Mutating a nanobody against a plasmid stabilization protein

The target was a plasmid stabilization protein from the Parcubacteria group, or possibly one domain of it. The binding site combined an N-terminal strand with the faces of neighbouring helices.

Target sequence: MRIFTTPRFEKRLHTFIKLRPDLSKMIQQRMKEIAHNPFSVNLKTHKLSGYLKDCFASKINYGHRIIFTVNGDELCFIDIGSHDEVY

Starting nanobody sequence: EVQLVESGGGLVQTGGSLRLSCTASGSISDFANIGWYRQVPGTQYELVAGIFVADLIIYEDSVKGRFTISRDNAKNTLYLQMNSLKPEDTGMYYCAGRHSSYPPRSWGQGTQVTVSS

A model of the two together, with the target as the first chain:
């Protein structure tokens, strides 16, 4: 898939890794897995509603997630953070 | 708009090596992310290797250990060193990324890599 990112995602990813450098490899692995197959069962991807309709969320761990859109072969990373921060 | 131009593709035998280069019309250090994609016609684009913010580097599983992505800011160039090439590495290789100052994503014209049996 062709991978895009938004300025919001880029800023929040940078901040998140500064605060949690121990999660850097897990985030790399999750981004790779999403880019390869965003709807793989192990990702537990689910569709969002409301203002985030057409967006998907995938868990990094029990308290954090990545938000993205999929349109054909284009995948855009939109946001990353805790549940309360990404909504 | 920042332009990206790929070079270094060609025909090589199985087990051979190639080095791809990508030159930016603007400063390559200003990209929020930049990487290499490949496509065999009629298939999806595949991220081969990418450098993301905070120097996160992602490799596709089938190239990990064989390919190395690197960036030389002084030469304004992104590289892909491809070793131990296999016929399944055949495809059109694109340099692509997002410049921090310009929201549209930049995408190169591609360079062909052909690995013969």
């Amino acid at each position: 898939m062709r991978i895009f990112t938004t300025p919001r995602f880029e800023k929040r990813l940078h901040t998140f890794i500064k605060l949690r450098p121990d999660l850097s490899k897990m985030i790399q692995q999750r981004m790779k897995e999403i880019a390869h197959n965003p709807f793989s069962v192990n990702l537990k991807t689910h569709k969002l509603s409301g203002y985030l309709k057409d967006c998907f969320a995938s868990k990094i761990n029990y308290g954090h997630r990545i938000i993205f859109t999929v349109n054909g072969d284009e995948l855009c990373f939109i946001d990353i953070g805790s549940h309360d921060e990404v909504y | 708009e920042v332009q990206l131009v790929e070079s270094g593709g060609g025909l090589v035998q199985t087990g051979g090596s190639l080095r791809l280069s990508c030159t930016a019309s603007g400063s390559i250090s200003d990209f929020a992310n930049i990487g290499w994609y490949r496509q065999v016609p009629g298939t999806q684009y595949e991220l081969v290797a990418g450098i993301f913010v905070a120097d996160l580097i992602i490799y596709e599983d089938s190239v990990k250990g064989r390919f190395t992505i690197s960036r030389d800011n002084a030469k304004n160039t992104l590289y892909l060193q491809m070793n131990s090439l296999k016929p399944e590495d055949t495809g059109m290789y694109y340099c692509a990324g997002r410049h921090s100052s310009y929201p549209p994503r930049s995408w190169g014209q591609g360079t062909q890599v052909t690995v013969s049996s």

Residues are numbered sequentially along each chain, without an antibody numbering scheme. The target's strand ran from Arg2 to Thr6, and its helices presented Glu10, Leu13, His14, Ile17, Gln28, Met31 and Lys32. The starting nanobody met the helices mainly through CDR2, and the strand through its framework, CDR1 and CDR3. All structures and binding effects here came from computer models, so experiments might show something different. Each round mutated the best design so far, called the reference.

Round 1. R105Q, in CDR3, was predicted to improve binding greatly. Like the arginine, Gln105 hydrogen-bonded to the backbone of target Ile3 and lay against target Phe4, so the contacts did not explain the gain. A neutral amide may have been more comfortable than a positive charge near target Arg2. This variant became the reference.

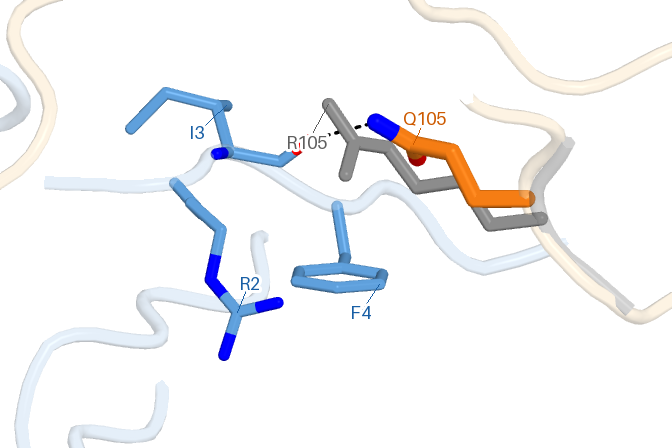
R105Q beside target Arg2, Ile3 and Phe4, with the old side chain gray, the new one orange and target residues blue. In every panel, a dashed line is a polar contact in that particular model; the text follows the consensus of the predictions, so the two can differ.

Round 2. R98N, also in CDR3, was predicted to impair binding severely. Arg98 had rested against target Pro7 and formed a salt bridge with target Glu10. The shorter, uncharged asparagine only grazed Glu10 and the strand, apparently giving up an interaction without securing a replacement. The reference was kept.

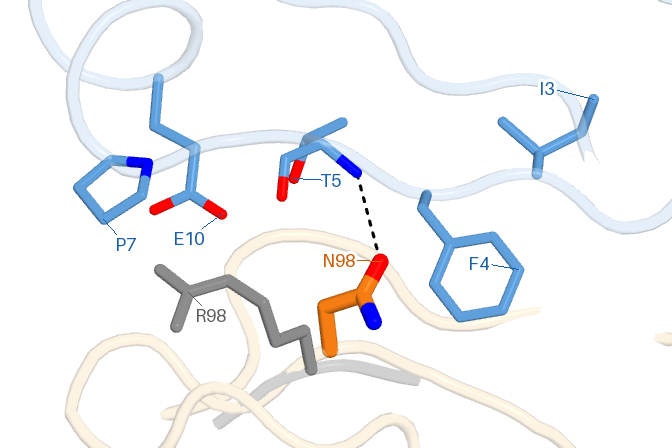
R98N with target Ile3, Phe4, Thr5, Pro7 and Glu10.

Round 3. D55G/R98N/S100K left predicted binding about the same. The salt bridge was again lost, but this time Asn98 hydrogen-bonded to the backbone of target Ile3 and met target Phe4, while nanobody Ala54 gained contact with target His14. Positions 55 (CDR2) and 100 (CDR3) made no lasting target contact before or after, so they may have compensated indirectly, through loop shape or charge. The mutations were not retained.

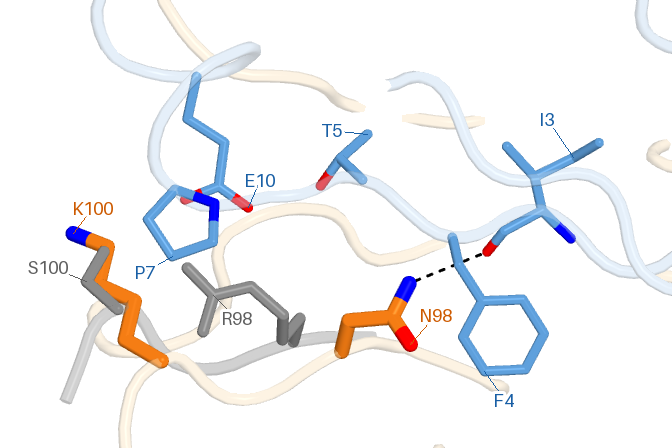
R98N and S100K with target Ile3, Phe4, Thr5, Pro7 and Glu10.

Round 4. Y102G had no appreciable effect on predicted binding. Neither tyrosine nor glycine at this CDR3 position engaged the target steadily, which suggested that the ring contributed little to the interface. The reference stayed as it was.

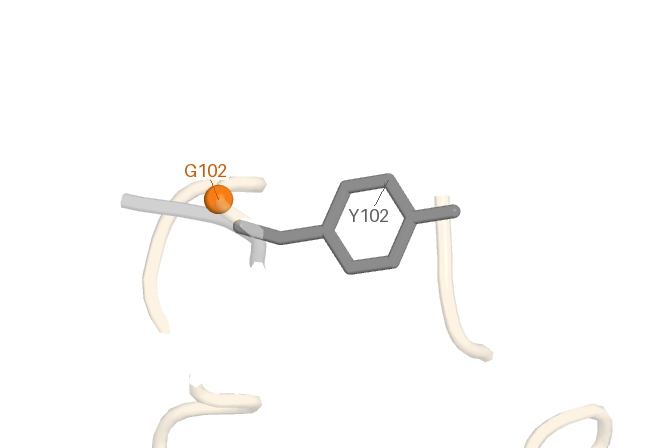
Y102G, with no target residue near enough to be drawn.

Round 5. Together, R98N/S100K/Y102G were predicted to improve binding. Asn98 exchanged the arginine's contacts with target Pro7 and Glu10 for a hydrogen bond to the backbone of target Ile3, while Lys100 and Gly102 formed no stable contacts. Neither R98N nor Y102G had helped alone, so the gain seemed to depend on the combination, perhaps because the altered loop positioned the amide better. All three were carried into the new reference.

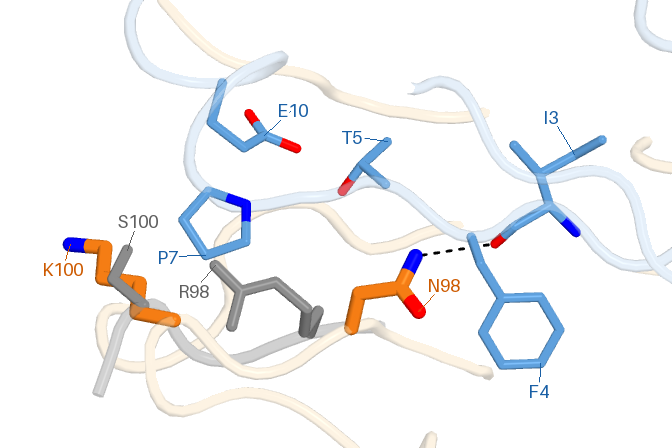
R98N and S100K near target Ile3, Phe4, Thr5, Pro7 and Glu10.

Round 6. F52M/V53I/L56A, all in CDR2, was predicted to impair binding severely, and the nanobody could no longer be placed reliably. In the reference, Phe52 had covered target Ile3 and Met31, Val53 target Leu13 and His14, and Leu56 target Ile17 and Gln28. Reshaping this hydrophobic cluster probably spoiled its fit, though no single mutation could be blamed. The variant was discarded.

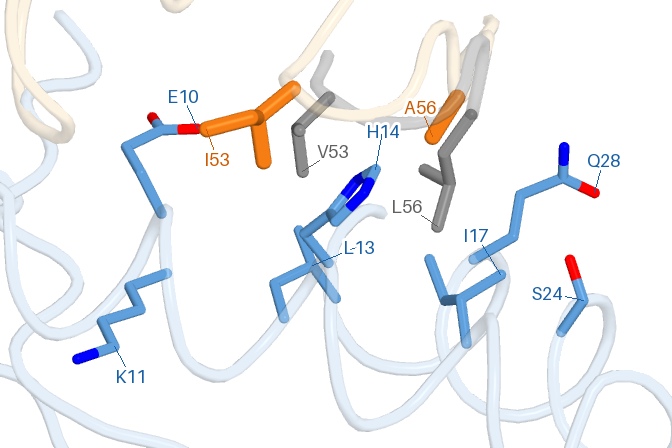
L56A and V53I, overlaid on the reference pose, with target Leu13, His14, Ile17 and Gln28.

Round 7. N98T was predicted to impair binding sharply. Threonine lost the hydrogen bond to the backbone of target Ile3 and only brushed the strand. Its hydroxyl lies closer to the main chain than asparagine's amide and may have been unable to reach. Asn98 was kept.

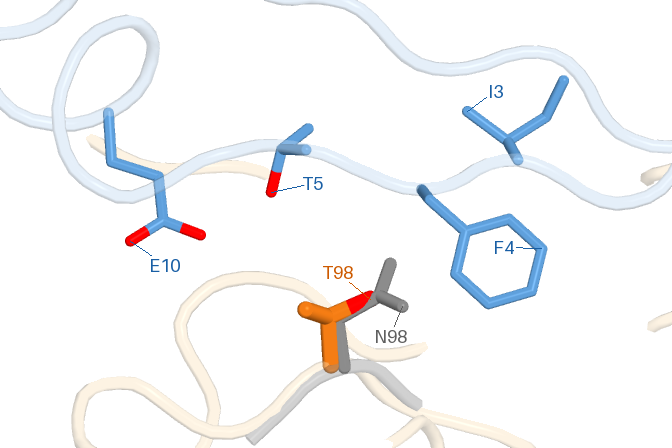
N98T with target Ile3, Phe4, Thr5 and Glu10.

Round 8. With F52I/L56F, the model predicted greatly impaired binding. Ile52 kept contact with target Met31 but not Ile3, while Phe56 spread over target Leu13, Ile17, Ser24, Ile27, Gln28 and Met31. Meanwhile, nanobody Val53, Ala54 and Asp61 lost contact with target His14, Ile17 and Lys32, respectively, and nanobody Lys64 approached the like charge of Lys32. The larger ring may have displaced its neighbours. Neither mutation was adopted.

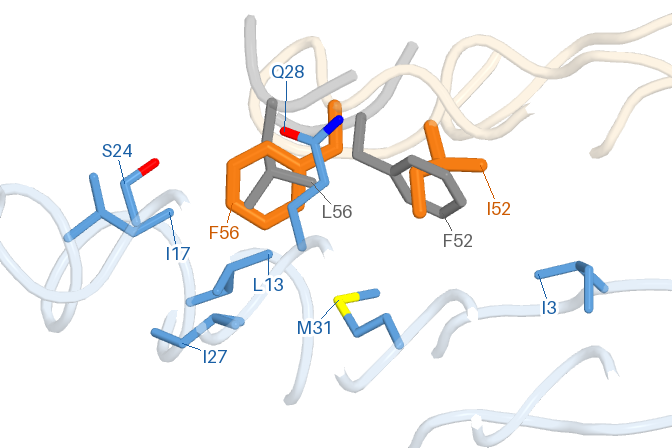
L56F and F52I with target Ile3, Leu13, Ile17, Gln28 and Met31.

Round 9. N98I, too, was predicted to impair binding greatly. Isoleucine leaned against target Phe4, but its hydrocarbon side chain could not hydrogen-bond to the backbone of target Ile3. Together with the threonine result, this suggested that the position needed a polar group with enough reach. The reference was unchanged.

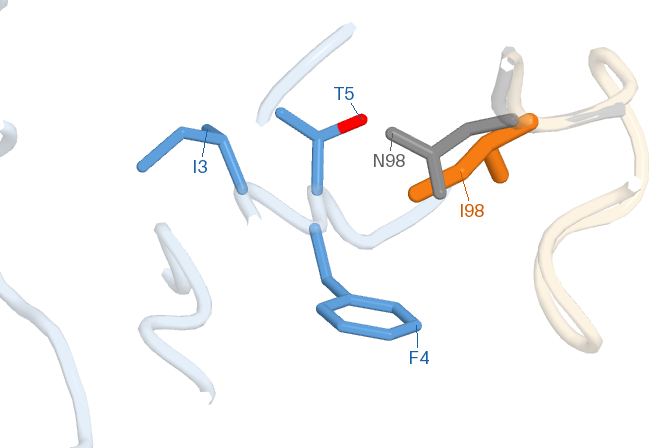
N98I beside target Ile3, Phe4 and Thr5.

Round 10. P103V/P104R, in CDR3, was predicted to improve binding. Neither proline had held a contact with the target. Val103 now settled against target Phe4 and Thr6, whereas Arg104 remained unengaged. The added nonpolar contact was a plausible cause, but removing the prolines could also have freed the backbone, and the mutations were not tested separately. Both entered the reference.

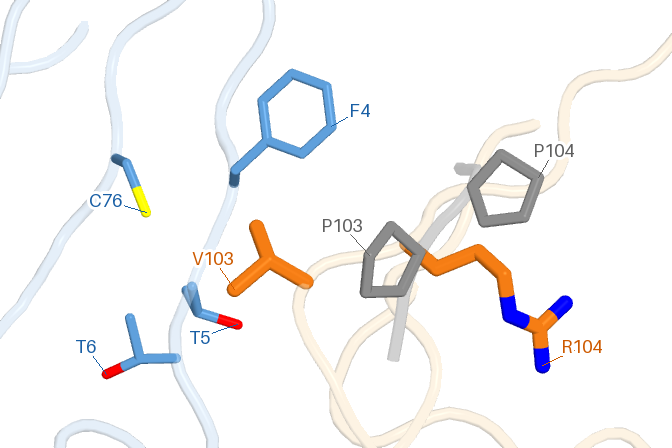
P103V and P104R with target Phe4, Thr5, Thr6 and Cys76.

Round 11. L56E was predicted to impair binding severely and left no dependable model of the complex. Leu56 had lain against target Ile17 and Gln28, on a largely nonpolar patch where a carboxylate would probably lose water without finding a charged partner. Leucine stayed.

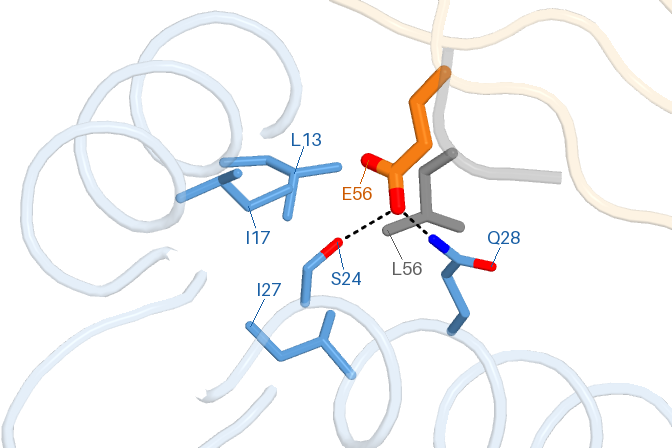
L56E with target Leu13, Ile17, Ser24, Ile27 and Gln28.

Round 12. For V53S/A54V/Q105L, the prediction was strongly impaired binding. Ser53 traded valine's packing against target Glu10, Leu13 and His14 for a hydrogen bond to Glu10, and Val54 touched target His14 as well as Ile17. Leu105, lacking an amide, lost its hold on target Ile3 and Phe4. Nanobody Asn98 shifted its backbone hydrogen bond from target Ile3 to Thr5, and nanobody Leu56 left Ile17. Disruption at either the strand or the helices could have been responsible, and the variant was dropped.

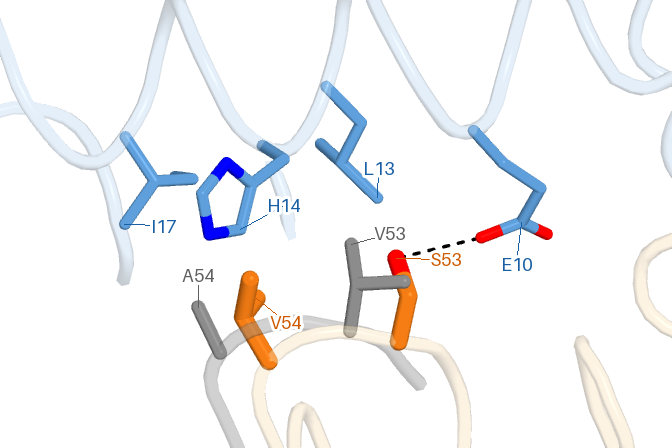
V53S and A54V with target Glu10, Leu13, His14 and Ile17.

Round 13. L56F/I58M, in CDR2, was predicted to impair binding. Phe56 again covered more of the helices, and Met58 added target Gln28 to the isoleucine's contacts with Met31 and Lys32. The backbone of nanobody Tyr59 also gained a hydrogen bond to Lys32. Yet nanobody Ala54 and Asp61 again lost their packing against target Ile17 and Lys32, so broader contact seemed to come at the expense of fit. The reference stood.

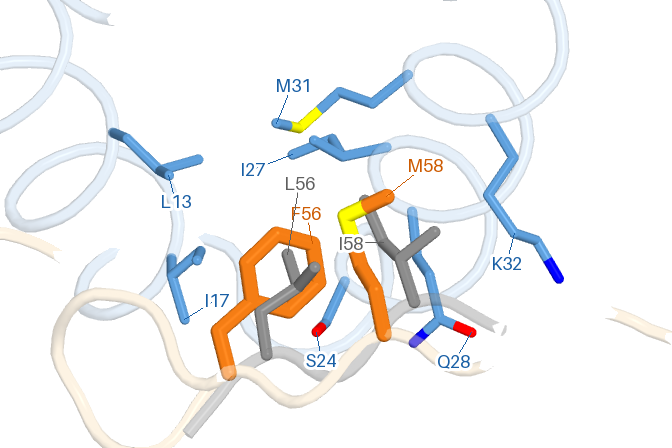
L56F and I58M with target Leu13, Ile17, Gln28, Met31 and Lys32.

Round 14. N98R/G102Y, restoring two starting residues, was predicted to impair binding. Arg98 regained target Pro7 and the salt bridge with Glu10 but gave up target Ile3 and Phe4, and Tyr102 made no lasting contact. Nanobody Val103 came away from target Phe4 and Thr6, and nanobody Asn33 lost its hydrogen bond to Glu10. In this loop, the salt bridge apparently did not repay those losses. Asn98 and Gly102 remained.

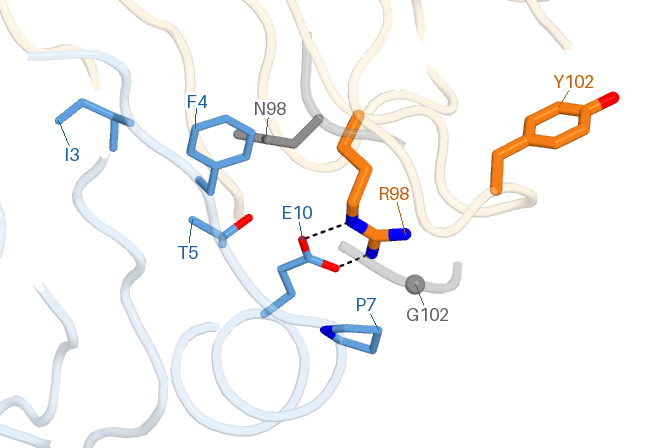
N98R and G102Y with target Ile3, Phe4, Thr5, Pro7 and Glu10.

Round 15. Under L56F/K100S, predicted binding was greatly impaired. Phe56 spread across the helices as before, with the same losses at nanobody Ala54 and Asp61, and nanobody Asn33 stopped bonding to target Glu10. Ser100 gave up only the lysine's faint contact with target Pro7. The recurring pattern suggested that phenylalanine was too bulky, although it was never tested alone. Neither mutation was kept.

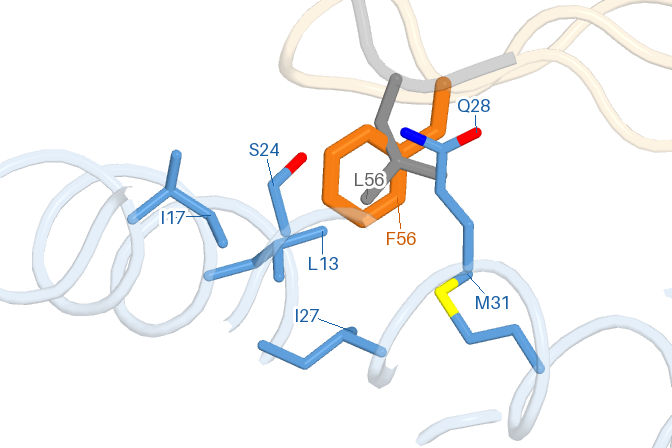
L56F with target Leu13, Ile17, Ser24, Ile27, Gln28 and Met31.

Round 16. N33R/F52G/G102E was predicted to impair binding severely, with no trustworthy placement of the nanobody. Asn33, in CDR1, had hydrogen-bonded to target Thr5 and Glu10, Phe52 had covered target Met31, and Gly102 had skimmed target Thr5 and Pro7. A crowding arginine, a cavity left by the ring or the new negative charge could each have contributed. The reference was retained.

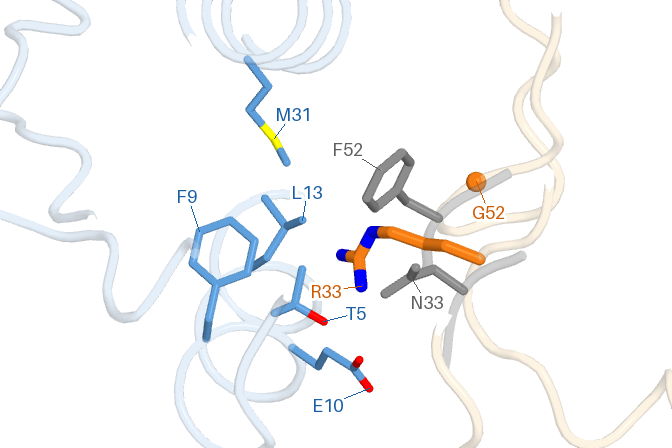
N33R and F52G with target Thr5, Phe9, Glu10, Leu13 and Met31.

Round 17. The model predicted that A32N/Y59D would impair binding greatly. In CDR1, Asn32 added a hydrogen bond to the alanine's contact with target Glu10, but nanobody Asn33 lost its own bond to that residue. Asp59, like the tyrosine, hardly reached target Lys32. Nanobody Asp61 lost its packing against Lys32, nanobody Lys64 drew near that like charge, and nanobody Asn98 released target Ile3. The new bond seemed to replace existing interactions, and the pair was set aside.

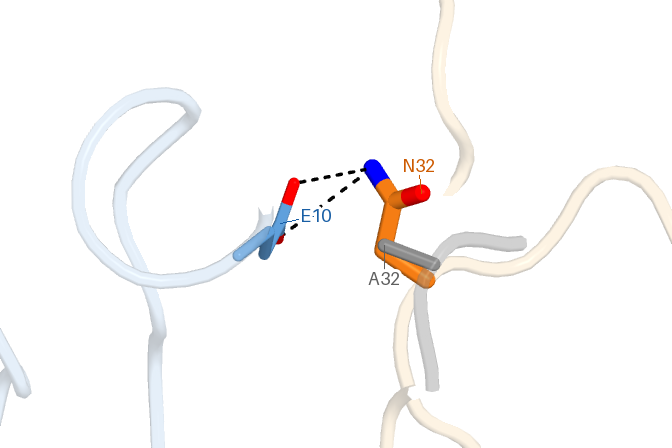
A32N beside target Glu10.

Round 18. D30N left predicted binding essentially unchanged. This CDR1 position had no steady partner on the target with either side chain, which probably explained why removing its charge mattered little. Asp30 was kept.

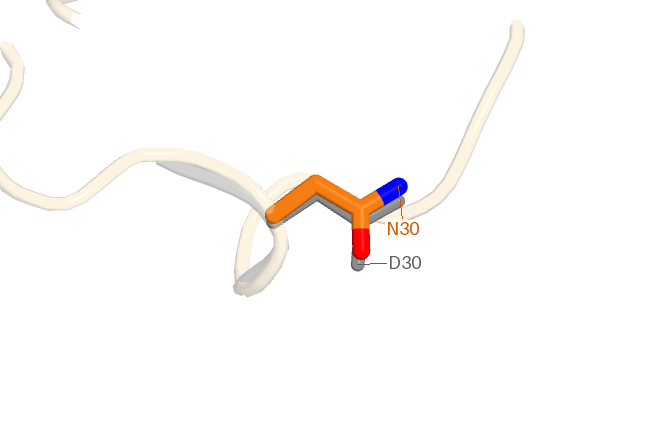
D30N, with no target residue within drawing range.

Round 19. L56R was predicted to impair binding severely, and no credible binding arrangement emerged. Arginine, like glutamate, replaced the leucine that met target Ile17 and Gln28 with a charged group. Since both signs of charge fared badly, the patch appeared to favor a nonpolar side chain. The reference did not change.

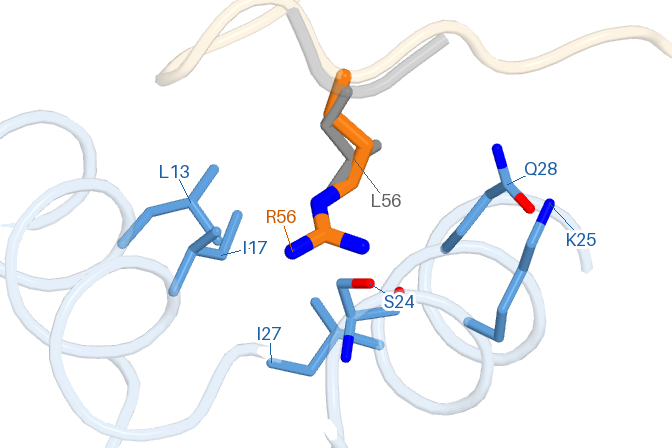
L56R, overlaid on the reference pose, with target Leu13, Ile17, Ser24, Lys25, Ile27 and Gln28.

The best design was the reference established in round 10, carrying R98N/S100K/Y102G/P103V/P104R/Q105 in CDR3, where Gln105 came from the R105Q mutation of round 1. It was predicted to bind far better than the starting nanobody, with a confidently modelled interface.

Final nanobody sequence: EVQLVESGGGLVQTGGSLRLSCTASGSISDFANIGWYRQVPGTQYELVAGIFVADLIIYEDSVKGRFTISRDNAKNTLYLQMNSLKPEDTGMYYCAGNHKSGVRQSWGQGTQVTVSS

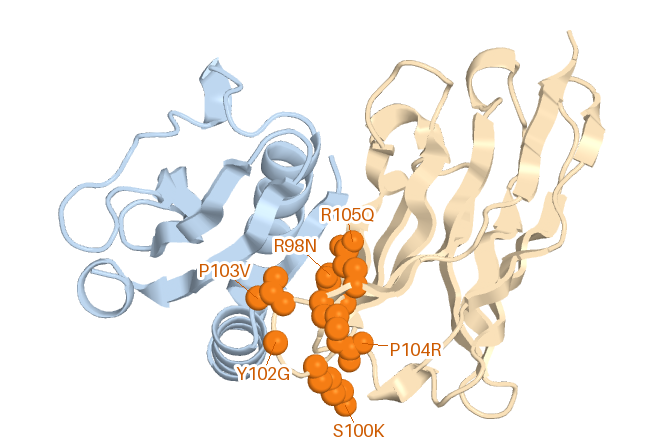
The final complex, with the target pale blue, the nanobody pale orange and side chains that differ from the start as orange spheres.

Along the target's strand, the predictions favored neutral amides at nanobody positions 98 and 105, both bonding to the backbone of target Ile3. Asn98 was favored only alongside other loop mutations, and threonine or isoleucine could not replace it. Val103, introduced with Arg104, added nonpolar contact with target Phe4 and Thr6. Framework residues Tyr37, Tyr45, Leu47 and Trp107 also held the target's N-terminal end, but were never varied.

On the helices, the predictions favored the original hydrophobic CDR2 set of Phe52, Val53, Ala54, Leu56 and Ile58, with nanobody Asn33 bonding to target Thr5 and Glu10 and nanobody Asp61 pairing with target Lys32. Position 56 most clearly preferred a medium-sized aliphatic side chain. The models disfavored charge there, and more tentatively a much larger or smaller side chain, as well as new contacts gained at the expense of neighbouring ones.